# A minibinder against an archaeal PIN domain protein

The target was a PIN domain protein from Euryarchaeota, and its sequence may represent a single domain of that protein. The binding site lay mostly on helices and combined hydrophobic side chains with charged groups and accessible backbone.

Target sequence: MDKVFVDSGIFVTHCMIADNKLVRLLERYELFTTPNVIEESFYKSLFLRAETVYGKSSRYILKEKYLKEQRSFKPVYTYFADFLKQLTHLNALEIISTNKDIILTSIELSWRYKLLPNDALIAATCKHYGIKRIATLDSDFKRVEFLKVIEP

The starting design was a 90-residue minibinder that met this site with two helices and nearby loops.

Starting sequence: KKKKKISKKTLAYFQSEFSQYTVQAKKIIGDKDISKKEIAFLLEEIYNRLDSIEEFLEEYDTDDEELKKLKEEIEEVLYELKRMIRKLKK

Predicted complex (target, then binder):
């Protein structure tokens, strides 16, 4: 089964609007992601949850409301807390860690492909592990010649 | 009309997701610290999640007995959630 790296947009849309692109990927590919993608997905989902509940969102609003009205965010927490257990139990998603070599490569790829650091880290991780496909909603990865962007 | 067979992995994922939402719904219904309005809002979000799963599962061939069972269980929970939400909105 071909390998695909799953970017944050796929997780966020699954969490927030029940978009099933992730499930379509599960059917066809061996799925990989990184801890920083999961962290980004969680943060973005909390940010969007604040917009849903309070009518607008910002870093300040999220920080204040998460501290004082944390219960409003419980659906996002529950999704991510149970999500990883489900996927890990099923061997449906592998979360691969970074290392020194991947970080150093990411700095090179950031410069070469004009990627901001988090996207460069994703590209470097894919290069290091021989993952040739990425499922993402971000067009910036189209500049990376060794990756094929999968449009779910 | 081409419908594909559901993979074991995909079916297990939806079975787990369904179970999680059922547990969440029970916790919400039993929460004495939130208002009926808040309960209805949260249950409606769970309803929408399960409805989305039900719609997605229509893409698969229904020859699988576990899939048939899952679809039937989702329908039952959707019906009960709708009844509870209507009662809470009264």
């Amino acid at each position: 089964m071909d390998k695909v790296f799953v970017d944050s947009g796929i997780f966020v849309t699954h969490c927030m609007i029940a978009d099933n692109k992730l499930v379509r990927l599960l059917e066809r590919y061996e799925l990989f992601t990184t801890p920083n993608v999961i962290e980004e997905s969680f943060y973005k989902s909390l940010f969007l949850r604040a917009e849903t509940v309070y009518g607008k969102s910002s870093r300040y609003i999220l920080k204040e409301k998460y501290l004082k009205e944390q219960r409003s965010f419980k659906p996002v927490y529950t999704y991510f807390a149970d999500f990883l257990k489900q996927l890990t139990h099923l061997n449906a998603l592998e979360i691969i860690s970074t290392n020194k070599d991947i970080i150093l490569t990411s700095i090179e790829l950031s410069w070469r492909y004009k990627l901001l650091p988090n996207d460069a880290l994703i590209a470097a991780t894919c290069k290091h592990y021989g993952i040739k496909r990425i499922a993402t909603l971000d067009s910036d990865f189209k500049r990376v010649e060794f990756l094929k962007v999968i449009e779910p | 009309k081409k419908k594909k067979k559901i993979s074991k992995k995909t079916l297990a994922y939806f079975q787990s997701e369904f179970s999680q939402y059922t547990v969440q719904a029970k916790k919400i219904i039993g929460d004495k610290d939130i208002s009926k309005k808040e309960i209805a809002f949260l249950l409606e979000e769970i309803y929408n999640r399960l409805d989305s799963i039900e719609e997605f599962l229509e893409e698969y061939d229904t020859d699988d007995e576990e899939l048939k069972k899952l679809k039937e269980e989702i329908e039952e929970v959707l019906y009960e959630l709708k009844r509870m939400i209507r009662k809470l909105k009264k």

All structures and binding outcomes described here were computed, not measured. Each trial mutated the parent sequence, meaning the best design up to that point, and was compared with it.

## The helical face and the connecting loop

Trial 1 made E17M in binder helix 1, where Glu17 only grazed target His14 and Gln86. The result was a large predicted gain, and the mutation was kept. Met17 packed against target Phe83, while binder Phe14 gained contact with target Asn20, and binder Tyr21 and Gln24 with target Tyr79. A flexible, nonpolar side chain probably suited this aromatic neighborhood better than a carboxylate, which is costly to remove from water.

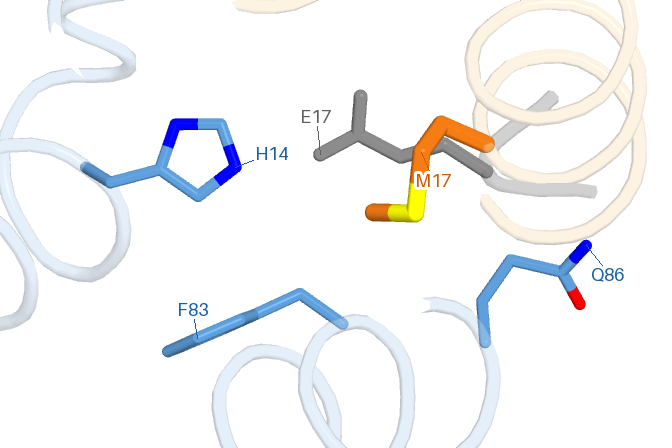
E17M is shown with the old side chain in gray, the new one in orange, and target His14, Phe83 and Gln86 in blue. These views use one predicted model apiece and draw its polar contacts as dashes; the text counts only contacts that most of the models share.

In trial 2, F56W enlarged a helix 2 residue that lay against target Asn20, Val23 and Arg24. The design ranked far worse and was discarded. Trp56 contacted target Ala18, Asp19 and Asn20 instead, and binder Met17 lost target Phe83. The larger ring apparently could not occupy the same place and disturbed packing elsewhere.

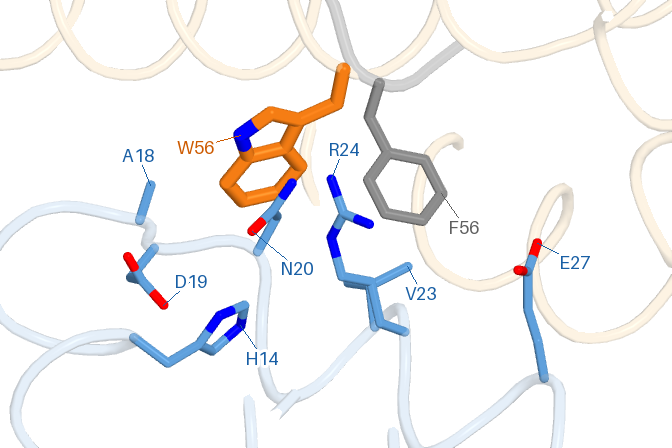
F56W is shown with target His14, Ala18, Asp19, Asn20, Val23, Arg24 and Glu27.

Trial 3 tested D33E at a binder loop position with no lasting target contact. The ranking hardly moved, so Asp33 stayed. Glu33 only brushed target Arg71, probably too loosely for the opposite charges to matter.

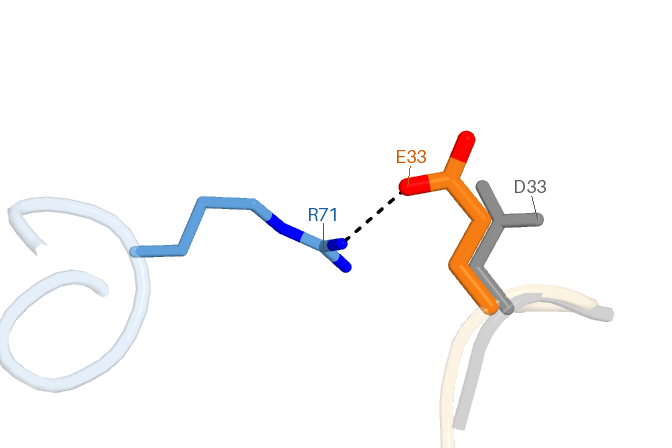
D33E is shown with target Arg71.

## Around target Tyr79 and Asp82

Trial 4 combined Q24H and R49G. In helix 1, Gln24 packed against target Thr78 and Tyr79 and hydrogen-bonded to Asp82. In helix 2, binder Arg49 hydrogen-bonded to the backbone of target Cys15 and Met16 and rested on Ala18 and Tyr79. The pair was expected to hurt and was dropped. His24 preserved the glutamine's contacts, but Gly49 retained only a faint touch on target Ala18, and binder Met17 lost target Phe83. Removing the arginine was the likelier cause, although neither mutation was tested alone.

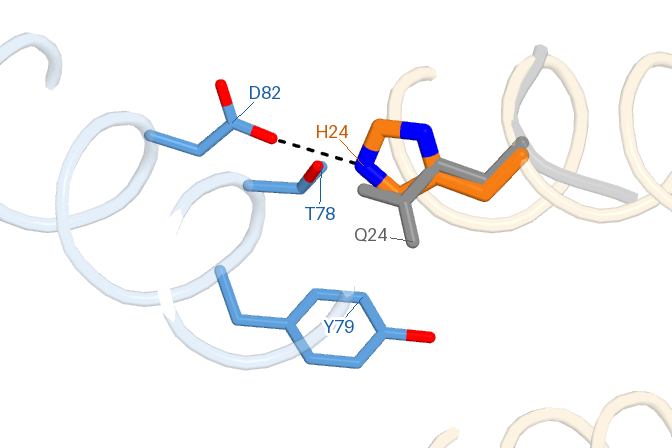
Q24H is shown with target Thr78, Tyr79 and Asp82.

Trial 5 paired Q20N in helix 1 with N48R in helix 2. Binder Gln20 lay against target Asp82, while Asn48 had no stable target partner. This design ranked better and became the parent sequence. Binder Asn20 still met target Asp82, and Arg48 skimmed target Ala18. Binder Leu42 gained packing on target Pro75 and binder Glu45 a hydrogen bond to target Tyr79, though binder Gln24 lost its bond to target Asp82. Helix 2 may have settled more closely, but the credit could not be assigned to either mutation.

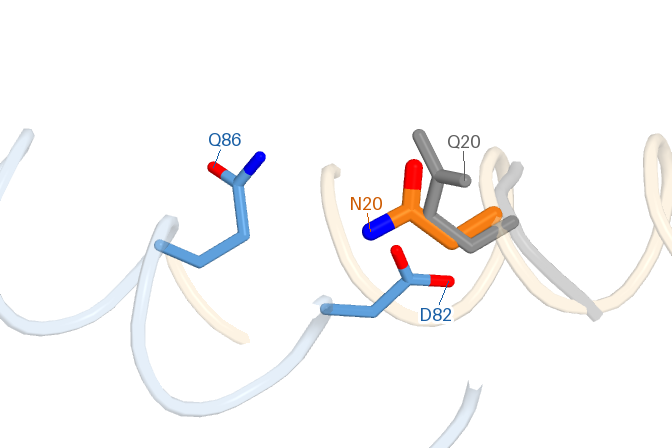
Q20N is shown with target Asp82 and Gln86.

## Along the two binder helices

In trial 6, F56V shortened the binder side chain that covered target Asn20, Val23 and Arg24. This brought a predicted loss, and Phe56 was retained. Val56 reached only target Asn20, and the salt bridge from binder Lys4 to target Glu27 disappeared. Both valine and tryptophan had given up target Val23 and Arg24, suggesting that this surface called for a particular shape as well as hydrophobicity.

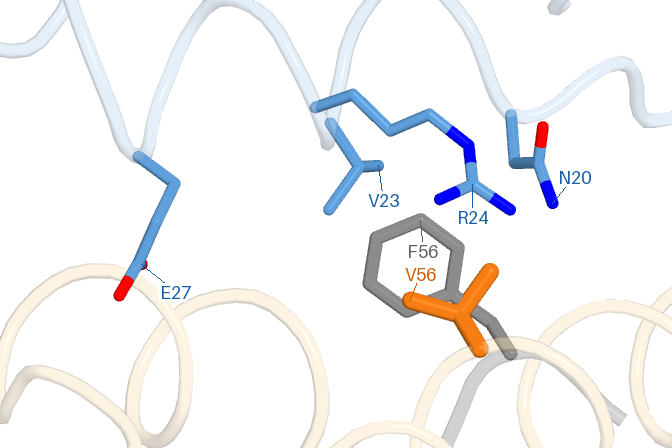
F56V is shown with target Asn20, Val23, Arg24 and Glu27.

Trial 7 introduced S7N in the loop before helix 1, where Ser7 made no consistent target contact. No clear change was predicted, and the mutation was not kept. Asn7 also found no steady partner, which probably explained the indifference.

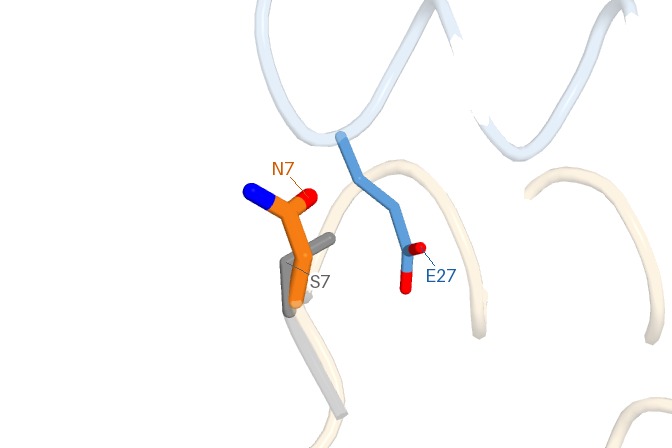
S7N is shown with target Glu27.

Trial 8, I46V, trimmed a helix 2 side chain that rested on target Tyr79. It ranked level with the parent sequence, which stayed unchanged. Val46 scarcely reached the ring, and the contacts of binder Leu42 with target Pro75 and binder Glu45 with target Tyr79 lapsed. The contacts did not explain why these losses were tolerated.

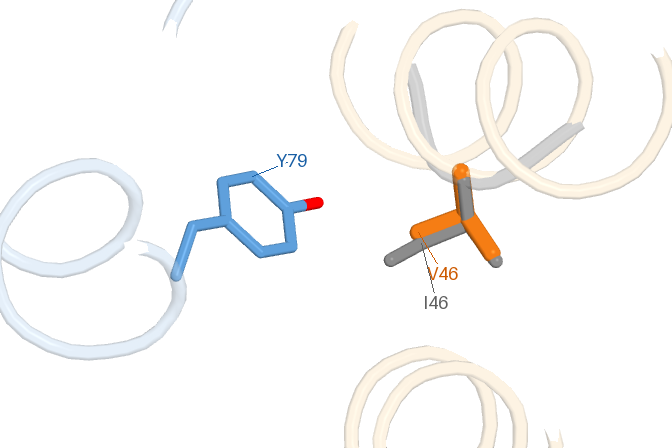
I46V is shown with target Tyr79.

Trial 9 made A12R and S16G in helix 1. Ala12 touched target Leu90, while Ser16 packed against and hydrogen-bonded to target Gln86. Together the mutations were expected to help, and both were carried forward. Arg12 kept the Leu90 contact and added a hydrogen bond involving backbone with target Gln86, which Gly16 now hardly touched. Binder Gln24 also regained its bond to target Asp82. Removing the serine side chain may have let the helix approach differently, but the separate effects were unknown.

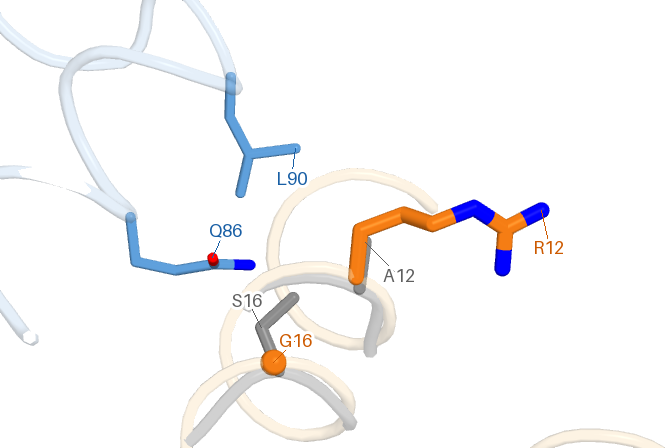
A12R and S16G are shown with target Gln86 and Leu90.

In trial 10, E59K reversed the charge of a helix 2 residue that formed a salt bridge with target Arg24. The predicted effect was neutral, and Glu59 remained. Lys59 paired with target Glu27 instead, so one salt bridge plausibly substituted for another.

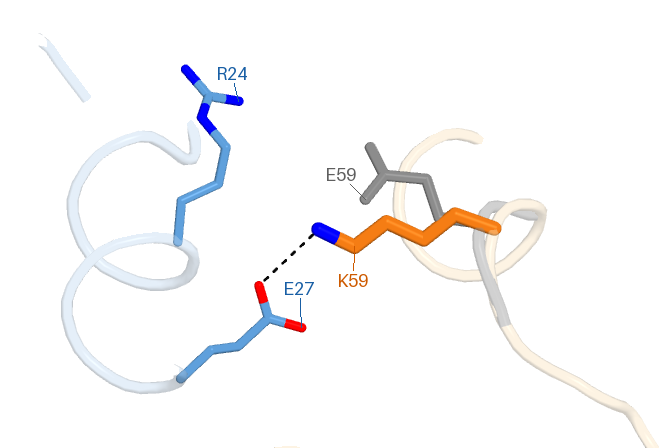
E59K is shown with target Arg24 and Glu27.

## Around target His14 and Ala18

Trial 11 joined Y13H with S52A. In helix 1, Tyr13 hydrogen-bonded to target His14 and nestled among His14, Val23, Gln86, Leu87 and Leu90. In helix 2, Ser52 hydrogen-bonded to target Asn20 and the backbone of Ala18. A large predicted loss followed, and both mutations were rejected. His13 kept the bond to target His14 but packed against Leu26, Phe83 and Leu87, while binder Met17 lost target Phe83 and Gln86. Ala52, lacking a hydroxyl, made only glancing contacts. The smaller ring, the missing hydrogen bonds or both could have been responsible.

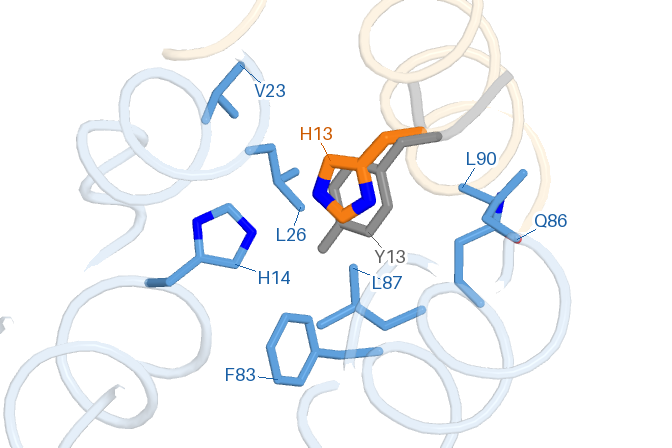
Y13H is shown with target His14, Val23, Leu26, Phe83, Gln86, Leu87 and Leu90.

Trial 12 made E45G and R49G in helix 2. Binder Glu45 formed a salt bridge with the target's own Arg49 and a hydrogen bond to target Tyr79. Binder Arg49 engaged the backbone of target Cys15 and Met16, along with Ala18 and Tyr79. The design ranked far worse and was set aside. Of these contacts, only a light touch between Gly49 and target Ala18 survived, and binder Gln24 and Ile46 also lost target Tyr79. The mutations probably dismantled a polar network, and the flexible glycines may have weakened the helix too.

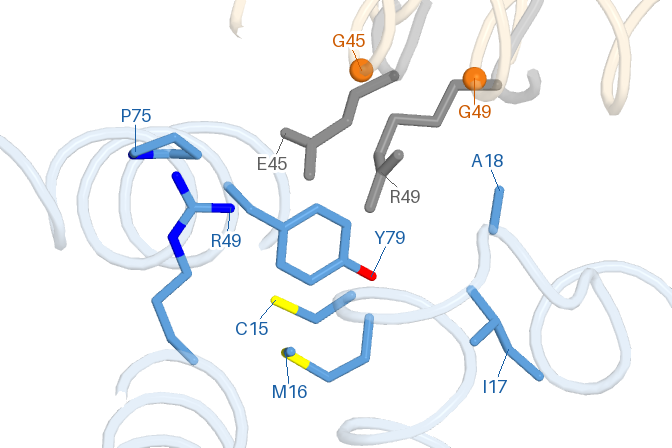
E45G and R49G are shown with target Cys15, Met16, Ile17, Ala18, Arg49, Pro75 and Tyr79.

## From target Glu27 across to Tyr79

In trial 13, Y60F removed the hydroxyl from a binder loop residue that both hydrogen-bonded to and lay against target Glu27. The ranking was essentially unchanged, so Tyr60 stayed. Phe60 preserved the packing, and a new hydrogen bond from binder Ser7 to target Glu27 may have offset the lost one.

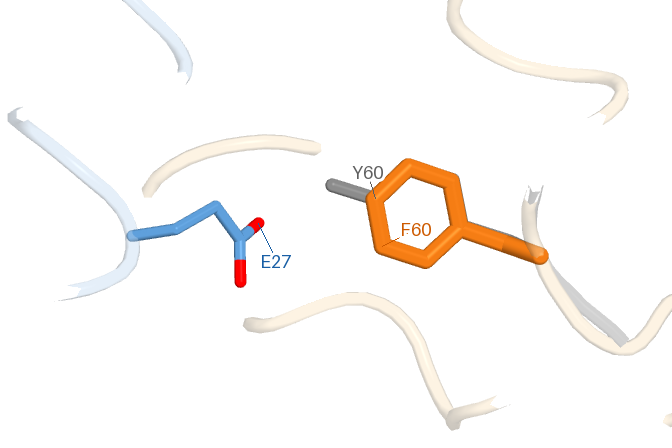
Y60F is shown with target Glu27.

Trial 14 combined T10V and N20E in helix 1, where Thr10 touched target Glu27 and binder Asn20 touched target Asp82. The pair was expected neither to help nor to hurt and was not adopted. Val10 added contact with target Val23, whereas Glu20 placed a negative charge beside target Asp82, and binder Arg12 lost its bond to target Gln86. These effects may have cancelled, or each may have been small.

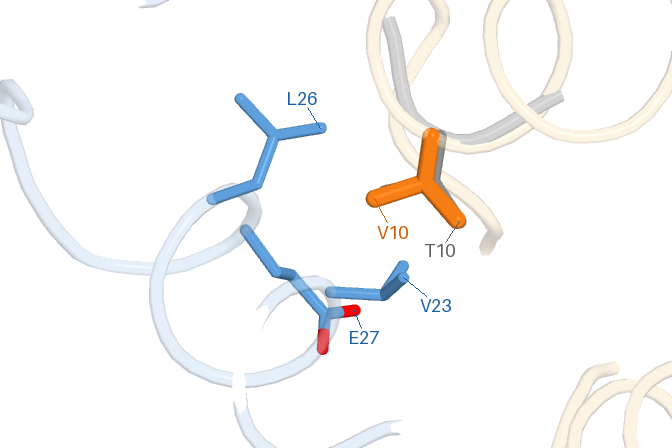
T10V is shown with target Val23, Leu26 and Glu27.

Trial 15 tested F41W and L42I in helix 2. Phe41 lightly touched target Arg49 and Thr52, and Leu42 sat against target Pro75. The design ranked about the same, leaving the parent sequence in place. Trp41 packed against target Thr52 and Val53, and Ile42 kept Pro75, but binder Ile46 lost target Tyr79. The tryptophan's added contact apparently brought no net advantage in this pairing.

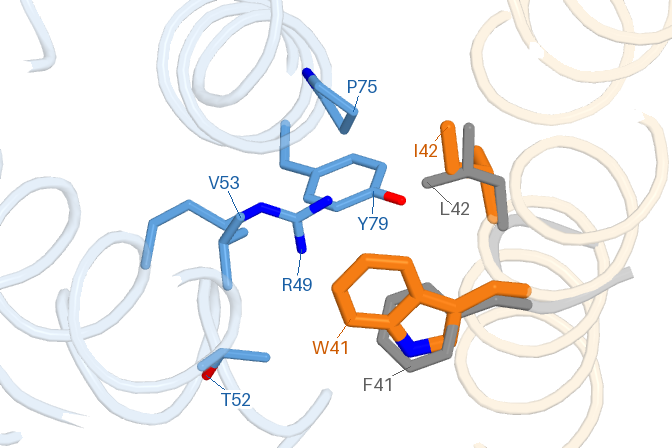
F41W and L42I are shown with target Arg49, Thr52, Val53, Pro75 and Tyr79.

Trial 16 paired R49E with E59L. Binder Arg49 bonded to the backbone of target Cys15 and Met16 and lay on Ala18 and Tyr79, while binder Glu59 paired with target Arg24. The mutations were expected to hurt greatly and were discarded. Glu49 only grazed target Cys15 and Ala18, and Leu59 only grazed target Asn20 and Arg24. A glutamate side chain cannot donate hydrogen bonds to backbone carbonyls as arginine can. Since position 59 had tolerated lysine, R49E was the stronger suspect, although leucine, unlike lysine, offered no replacement salt bridge.

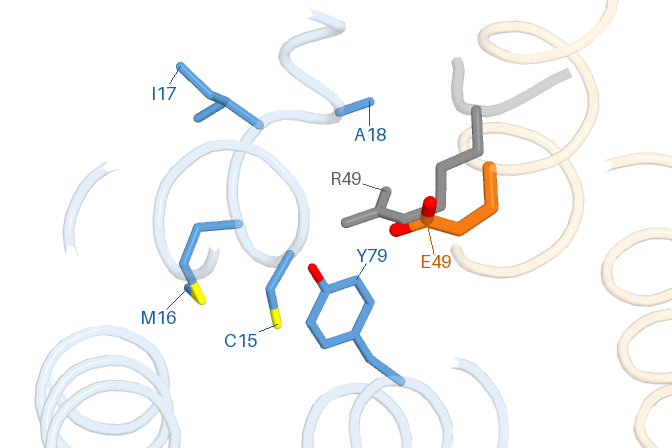
R49E is shown with target Cys15, Met16, Ile17, Ala18 and Tyr79.

Trial 17 made T10H and Q24K in helix 1. Thr10 contacted target Glu27, while Gln24 lay against target Thr78 and Tyr79 and hydrogen-bonded to Asp82. The outcome was a predicted loss, and neither mutation was kept. His10 bonded to the backbone of target Val23 and touched Val23, Leu26 and Glu27, while Lys24 kept the glutamine's packing and formed a salt bridge with target Asp82. However, binder Lys9, Phe14 and Tyr60 lost their packing on target Leu26, Asn20 and Glu27, respectively. The bulkier histidine may have displaced its neighbors, though a cost from the lysine could not be excluded.

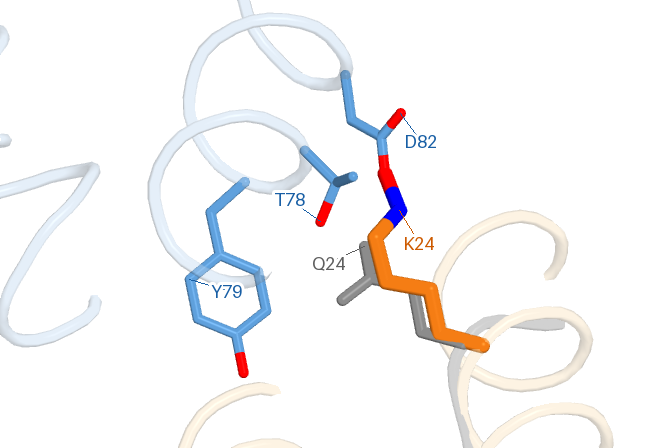
Q24K is shown with target Thr78, Tyr79 and Asp82.

## The whole interface

The best design was the one from trial 9. It carried E17M, Q20N, N48R, A12R and S16G, ranked far better than the starting design, and had a confidently predicted interface.

Final sequence: KKKKKISKKTLRYFQGMFSNYTVQAKKIIGDKDISKKEIAFLLEEIYRRLDSIEEFLEEYDTDDEELKKLKEEIEEVLYELKRMIRKLKK

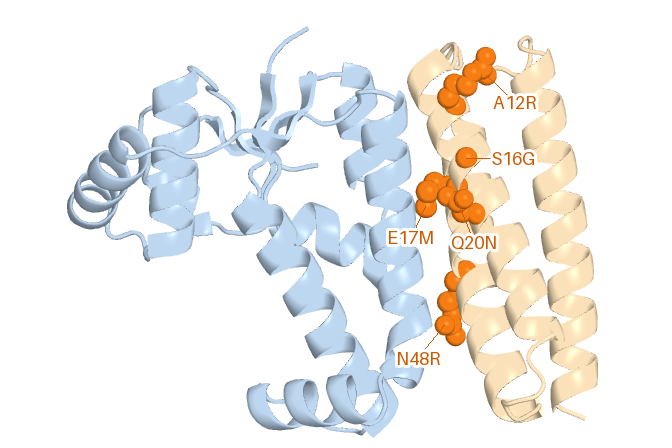
The final complex is shown with the target in pale blue, the binder in pale orange, and side chains that differ from the start as orange spheres.

The predictions favored a binder with well-fitted nonpolar and aromatic side chains: methionine at position 17 against target Phe83, tyrosine at 13 among target His14, Val23, Leu87 and Leu90, and phenylalanine at 56 across target Asn20, Val23 and Arg24. They also favored hydrogen-bond donors, binder Arg49 and Ser52, facing the target backbone at Cys15, Met16 and Ala18, with binder Gln24 and Glu45 around target Tyr79. The evidence for positions 17 and 56 came from single mutations, and the rest from pairs. Likewise, binder Asn20 with Arg48, and Arg12 with Gly16, were supported only as combinations.

Binder positions 7, 33, 41, 42, 46 and 60 tolerated conservative mutations, and position 59 tolerated lysine. The predictions disfavored glutamate at 17, tryptophan or valine at 56, every design that replaced binder Arg49, and the pairs Y13H with S52A and T10H with Q24K. Overall, they favored nonpolar packing on target Phe83 with the surrounding aromatic contacts and backbone hydrogen bonds left intact.